# Editing a minibinder against gluconokinase

The target is gluconokinase from Agaricomycotina.

Target sequence: MLTISQGVSGTGKSTLGAALSKALRLPFIDGDDLHPQSNVDKMSRGDPLTDADRQPWLETIRRKAVSGVLSQLGDDHGSHPEPNTMSETEKTLDERSMVGHNGQPSLVWDEDQKPGIIIACSALKGRYRSVLRGETLSEAEGSKHSGKLPTWFVYMKGSREVLTNRMMKRQGHFMKAEMLDSQLKTLESPEDEEGVVTVLIEWSTEDQVREVVRGLGSST

Starting binder: QKLTYENAKILYFYLDNEIERLEEKLKRGDFESEEERKEAQRLYEETRRKAAELMKGRLGKDAQ

In silico complex, binder last:
Amino acid sequence: MLTISQGVSGTGKSTLGAALSKALRLPFIDGDDLHPQSNVDKMSRGDPLTDADRQPWLETIRRKAVSGVLSQLGDDHGSHPEPNTMSETEKTLDERSMVGHNGQPSLVWDEDQKPGIIIACSALKGRYRSVLRGETLSEAEGSKHSGKLPTWFVYMKGSREVLTNRMMKRQGHFMKAEMLDSQLKTLESPEDEEGVVTVLIEWSTEDQVREVVRGLGSST
Amino acid sequence: QKLTYENAKILYFYLDNEIERLEEKLKRGDFESEEERKEAQRLYEETRRKAAELMKGRLGKDAQ
Repeated sequence: MLTISQGVSGTGKSTLGAALSKALRLPFIDGDDLHPQSNVDKMSRGDPLTDADRQPWLETIRRKAVSGVLSQLGDDHGSHPEPNTMSETEKTLDERSMVGHNGQPSLVWDEDQKPGIIIACSALKGRYRSVLRGETLSEAEGSKHSGKLPTWFVYMKGSREVLTNRMMKRQGHFMKAEMLDSQLKTLESPEDEEGVVTVLIEWSTEDQVREVVRGLGSST
Repeated sequence: QKLTYENAKILYFYLDNEIERLEEKLKRGDFESEEERKEAQRLYEETRRKAAELMKGRLGKDAQ
């Protein structure tokens, strides 16, 4: 299962992501660390990233998540089947179980210890979230595994007032409230989407983790 | 500037989003006056300069 800590900048996505990683015993990656060098170079010049620049970055995040989960499944066996056997015995049944009836099925296993990964990503637009869910990669790449990883977003919600107060305390004289308004205008709220758990940024990290665990357990 | 790495990263992405908004507005050219267009252009250049300075200040750090 891919879980994405999501929200505008300054909501504590990395703090919550790290706390979830510890609580769930899953790896954590900051999605900002996965930008291609061309994006890093643009940012170094003060050039804004476009949706075209973000597309390959978001695809990399998705592939990293799928690869990471598959690696966890392989490590559980220790000494095990040759890849050629697995590839060719991925018959109709296993693939159908993984794909057909669950929209976002688990890749291979449905064990008590669920494999997964936690990634921090702002994911401000619905189209970015679609890429992270593997909805566009399945169309573009034709990968039989890319659309099968169940994906959840943890929306870190804050009022304009709470966010403004946090930013003024953190940034001091470097930040204007108008900059927050610009990012809030870009945010397409995920609250009404399936596979979303909402937490409040003013909650303690411990309370946020508790709500995420509750939401994942009851809504999975 | 003397921001922590985490605070500089937060500020950078707010600036990045603002730069994109200003660039789009300048391309459309929907201004009520020449003064408004000049102010948007000035703000665009200033915001880009600030964002580049933050990012270059962090280039000596891990990509985190």

All structures and outcomes here are computed, not measured, with each effect judged by comparing predicted interfaces.

1. The first candidate edits the binder with Y14->F/D16->M and is expected to leave affinity about the same. Both sites lie in helix 1. Phenylalanine keeps the ring against target S9, M167, M175, M179, L180 and Q183, but lacks the hydroxyl that hydrogen-bonds to the S9 backbone. Methionine trades a salt bridge with target R54 for packing against G46, D47 and P48. The effects may be small or may cancel. The starting design remains the incumbent, the best so far.

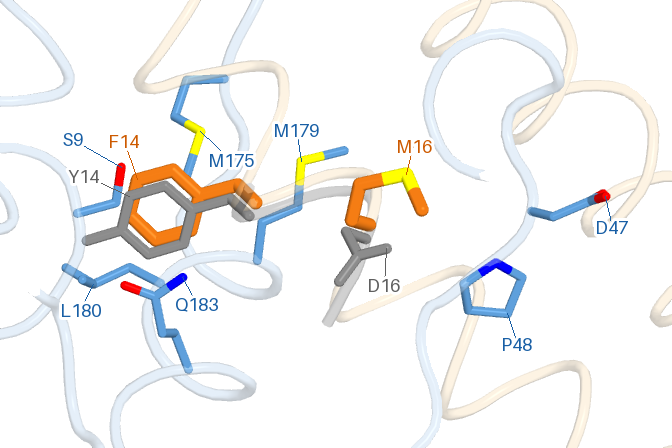
Y14->F/D16->M near target S9, P48, M175 and M179, with old side chains gray, new ones orange and target residues blue. Only one of the repeated predictions is pictured each time, with dashes for its possible hydrogen bonds; a bond that most other predictions lack is treated as absent in the text.

2. With I10->V, no real change in affinity is predicted. Valine is one carbon smaller, yet this helix 1 residue still rests on target loop residues S9 and G10 and keeps its backbone hydrogen bond to S9. The extra carbon seems to add little, and the edit is not kept.

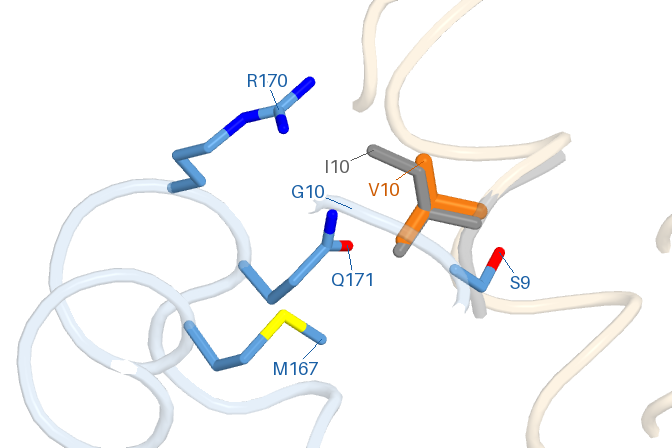
I10->V beside target S9, G10 and Q171.

3. D16->N/M55->F is expected to enhance affinity. Asparagine gives up the salt bridge and only grazes target D47, P48 and R54. In helix 2, phenylalanine retains methionine's contacts with target M43 and S44 and also reaches V40. A broad ring plausibly covers this target helix better, though neither edit is tested alone. Both enter the incumbent.

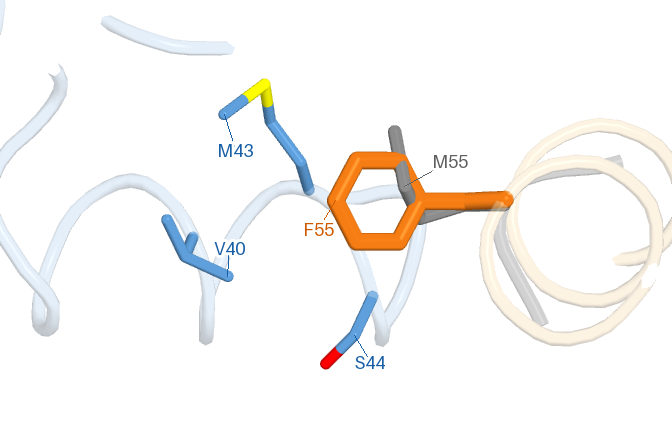
M55->F with target V40, M43 and S44.

4. A52->L leaves predicted affinity essentially level. In helix 2, alanine touches target R45, whereas leucine meets S44 and the binder shifts. Binder E6 gains a hydrogen bond to the backbone of target G10, while binder K9 loses its salt bridge to target D30. The added bulk appears to rearrange contacts without net benefit, so alanine stays.

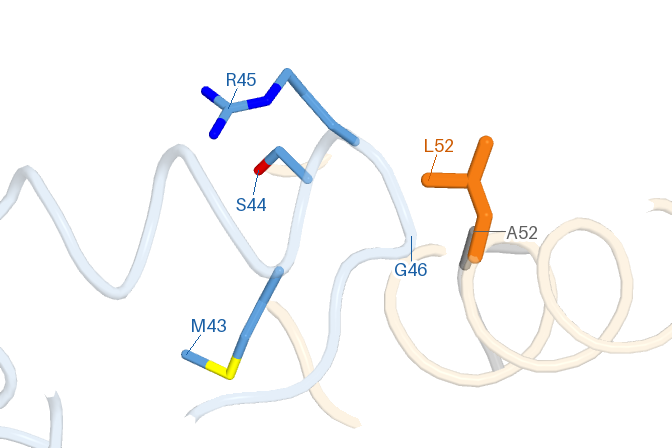
A52->L alongside target M43, S44, R45 and G46.

5. For I10->T, the expectation is enhanced affinity. Threonine still lies against target S9 and G10, although its backbone no longer hydrogen-bonds to S9, and binder N7 loses a backbone hydrogen bond to target Q171. These losses do not explain the gain. Since the similarly shaped valine made no difference, the hydroxyl may suit this polar spot. T10 is carried forward.

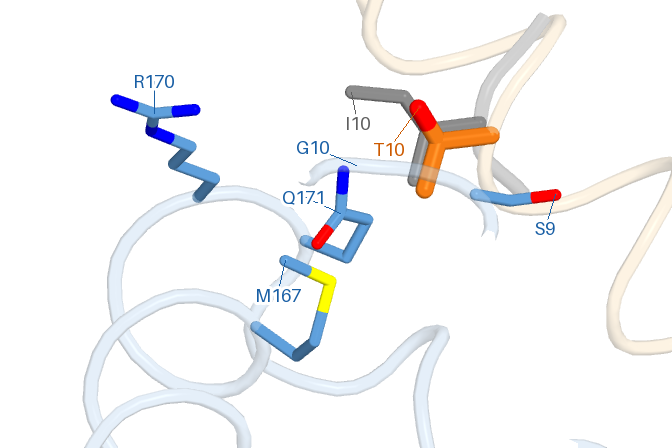
I10->T near target S9, G10, R170 and Q171.

6. Q1->S is expected to reduce affinity. Glutamine, at the binder's N-terminus, only brushes target H173 and F174. Serine makes no lasting contact, and the binder adopts a different pose. So faint an interaction does not readily explain the change. The incumbent keeps Q1.

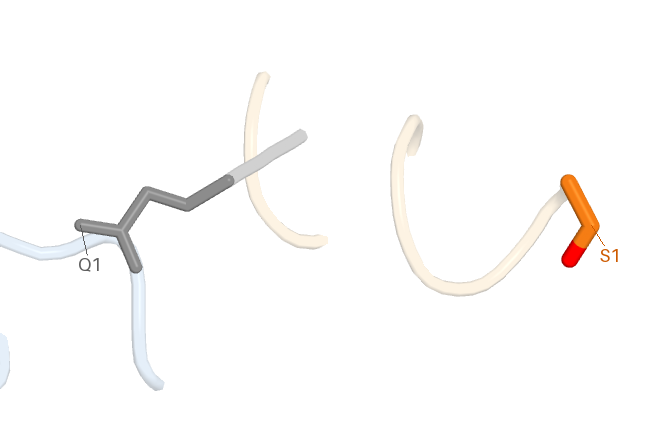
Q1->S, with the old binder laid onto the new pose and no target residue near enough to draw.

7. The candidate carrying E23->Q is predicted to enhance affinity. In helix 1, glutamate hardly reaches target P48, while glutamine settles against it. Binder E18 also gains a hydrogen bond to target S182. A neutral amide may be easier than a charge to place beside proline's nonpolar ring. Q23 joins the incumbent.

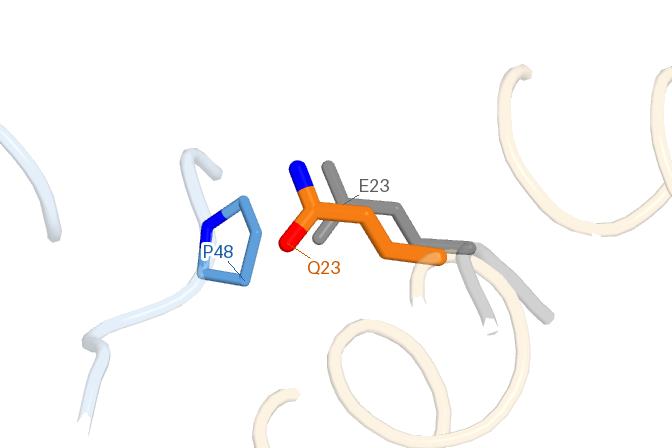
E23->Q next to target P48.

8. Y14->F, now on its own, is expected to reduce affinity. The ring keeps its neighbors and adds target M167, but the hydrogen bond to the target S9 backbone disappears. The hydroxyl probably helps anchor the ring. In candidate 1, the accompanying edit or the different background may have masked its loss. Tyrosine stays.

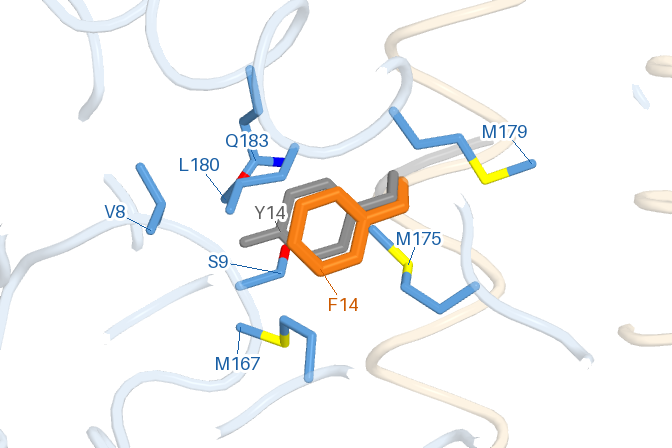
Y14->F among target S9, M167, M175, M179, L180 and Q183.

9. The reversal T10->I is predicted to reduce affinity sharply. Isoleucine touches target S9 and G10 just as threonine does, and even restores the backbone hydrogen bond to S9. The contacts again offer no explanation, but the direction agrees with candidate 5, suggesting a preference for the small polar side chain. T10 is retained.

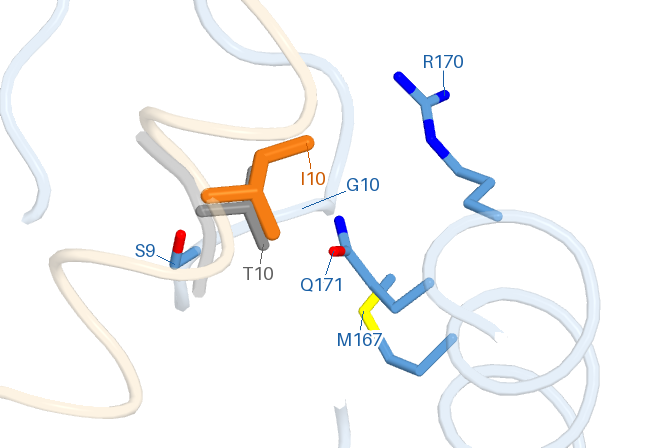
T10->I beside target S9, G10, R170 and Q171.

10. Combining T10->A/Y14->F is expected to reduce affinity greatly. The pair removes two hydroxyls near target S9, one of which bonded to its backbone. The binder cannot be placed reliably, so its new contacts are unknown, as is alanine's share of the loss. Neither edit is kept.

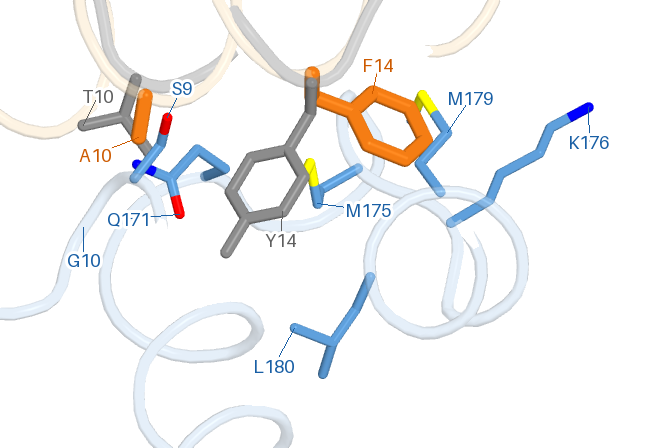
T10->A/Y14->F laid onto the earlier design's pose, near target S9, G10, M175 and M179.

11. After F13->W, expected affinity is about unchanged. Phenylalanine in helix 1 leans on target D32. Tryptophan adds a hydrogen bond to D32 and reaches target H35, M43 and L49, while binder N17 switches a hydrogen bond from the backbone of target S182 to that of Q183. More contacts need not make a better design, and the incumbent stands.

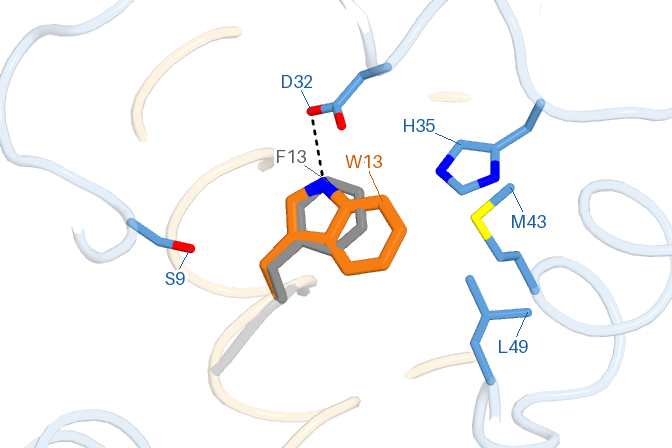
F13->W with target D32, H35, M43 and L49.

12. L11->A/Y12->E is expected to reduce affinity. In the incumbent's helix 1, leucine covers target F174 and M175, and tyrosine lies against target M43 and hydrogen-bonds to its backbone. The candidate sits differently, with alanine on target R45 and glutamate just skimming F174. Losing two large side chains from hydrophobic patches likely undermines the original pose. Both edits are dropped.

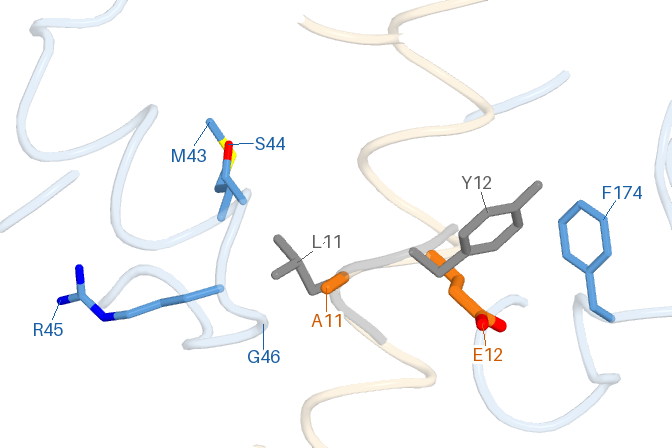
L11->A/Y12->E near target M43, R45 and F174, with the old binder laid onto the new pose.

13. K56->R/G60->S is expected to enhance affinity. Lysine in helix 2 scarcely meets target S44, whereas arginine hydrogen-bonds to its backbone. Binder loop position 60 has no stable target contact before or after. Arginine's long reach and multiple donors offer a plausible reason, but an indirect effect of serine cannot be excluded. Both edits are carried forward.

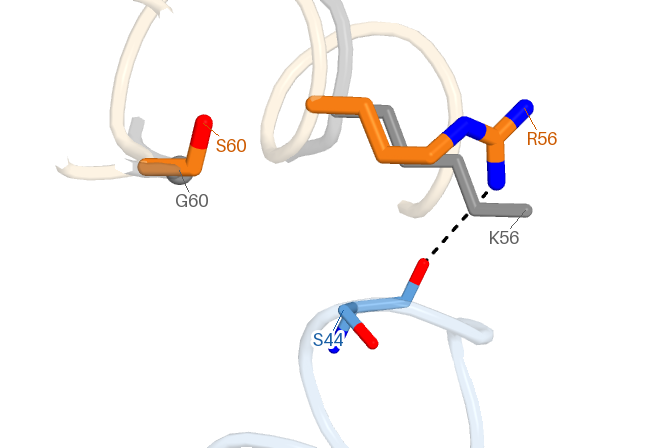
K56->R/G60->S with target S44.

14. With I19->A/E20->D, predicted affinity is much reduced. Shortening these helix 1 side chains removes the packing against target P48 and the salt bridge to target R54. Aspartate keeps the charge but apparently lacks the reach. Farther away, binder N7 and Y12 lose their hydrogen bonds to the target backbone. The incumbent is unchanged.

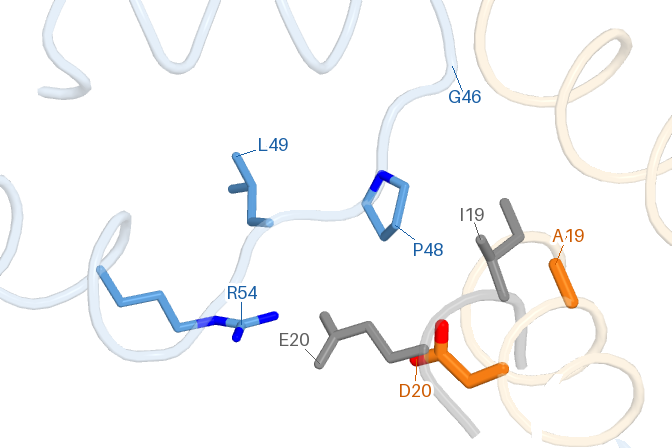
I19->A/E20->D near target P48, L49 and R54.

15. L15->I/F55->V is expected to reduce affinity substantially. Isoleucine preserves helix 1's contact with target M179, but valine in helix 2 loses target V40 and M43, keeping only S44. Binder R48 and A52 also stop packing against target G46 and R45, respectively. This suggests a loosened helix 2, although the edit at position 15 may contribute. Neither is adopted.

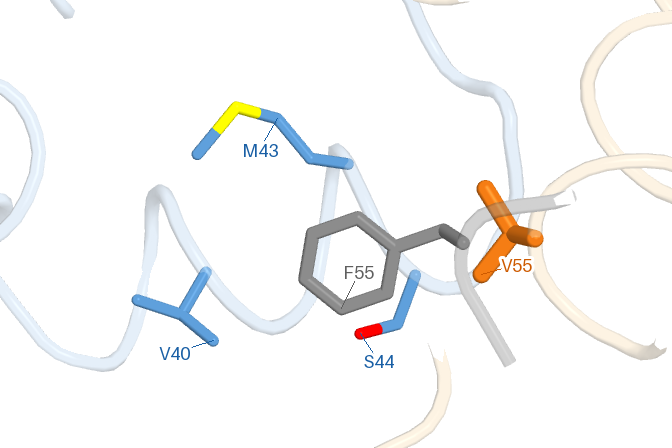
F55->V beside target V40, M43 and S44.

16. For N16->D/E18->P, a large reduction in affinity is predicted. Position 18 loses its hydrogen bond to target S182, and the binder relocates, taking position 16 from target D47, P48 and R54 to Y155 and M156. Aspartate was compatible with the original site in the starting design, so proline, which lacks the backbone NH that a helix needs, is the likelier cause. The incumbent holds.

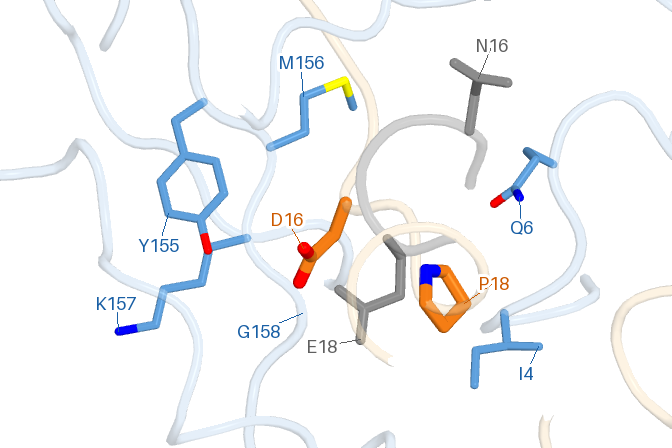
N16->D/E18->P near target Y155 and M156, with the old binder laid onto the new pose.

The best design overall is candidate 13, which carries I10->T/D16->N/E23->Q/M55->F/K56->R/G60->S. Its interface is confidently modelled, and its predicted affinity is far better than that of the starting binder.

Final binder: QKLTYENAKTLYFYLNNEIERLQEKLKRGDFESEEERKEAQRLYEETRRKAAELFRGRLSKDAQ

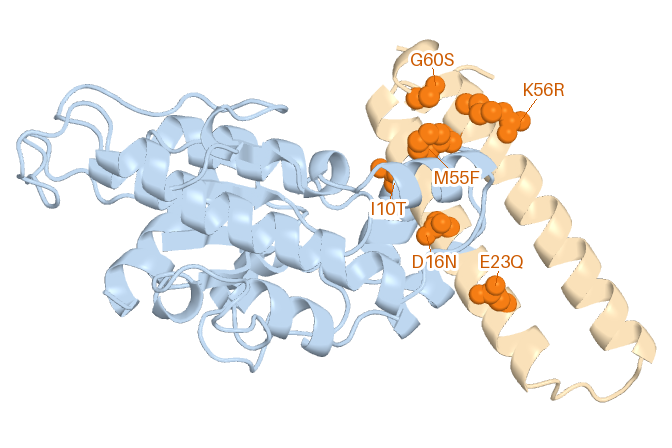
The final complex, with the target pale blue, the binder pale orange and side chains that differ from the start as orange spheres.

The predictions favor a binder whose helix 1 carries most of the interface. Beside target S9, they prefer threonine at position 10 and tyrosine at 14, whose ring also meets target M175, M179 and L180. They favor neutral glutamine at 23 against target P48. Paired edits support large side chains at 11 and 12 for target F174, M175 and M43, a hydrophobic residue at 19 for target P48, and a long acidic one at 20 for target R54. In helix 2, also on paired evidence, they favor an aromatic ring at 55 over target V40 and M43, and arginine at 56 for the target S44 backbone. They argue against shrinking these side chains, replacing Q1 with serine or putting proline inside helix 1, and show no benefit from extra bulk at 13 or 52.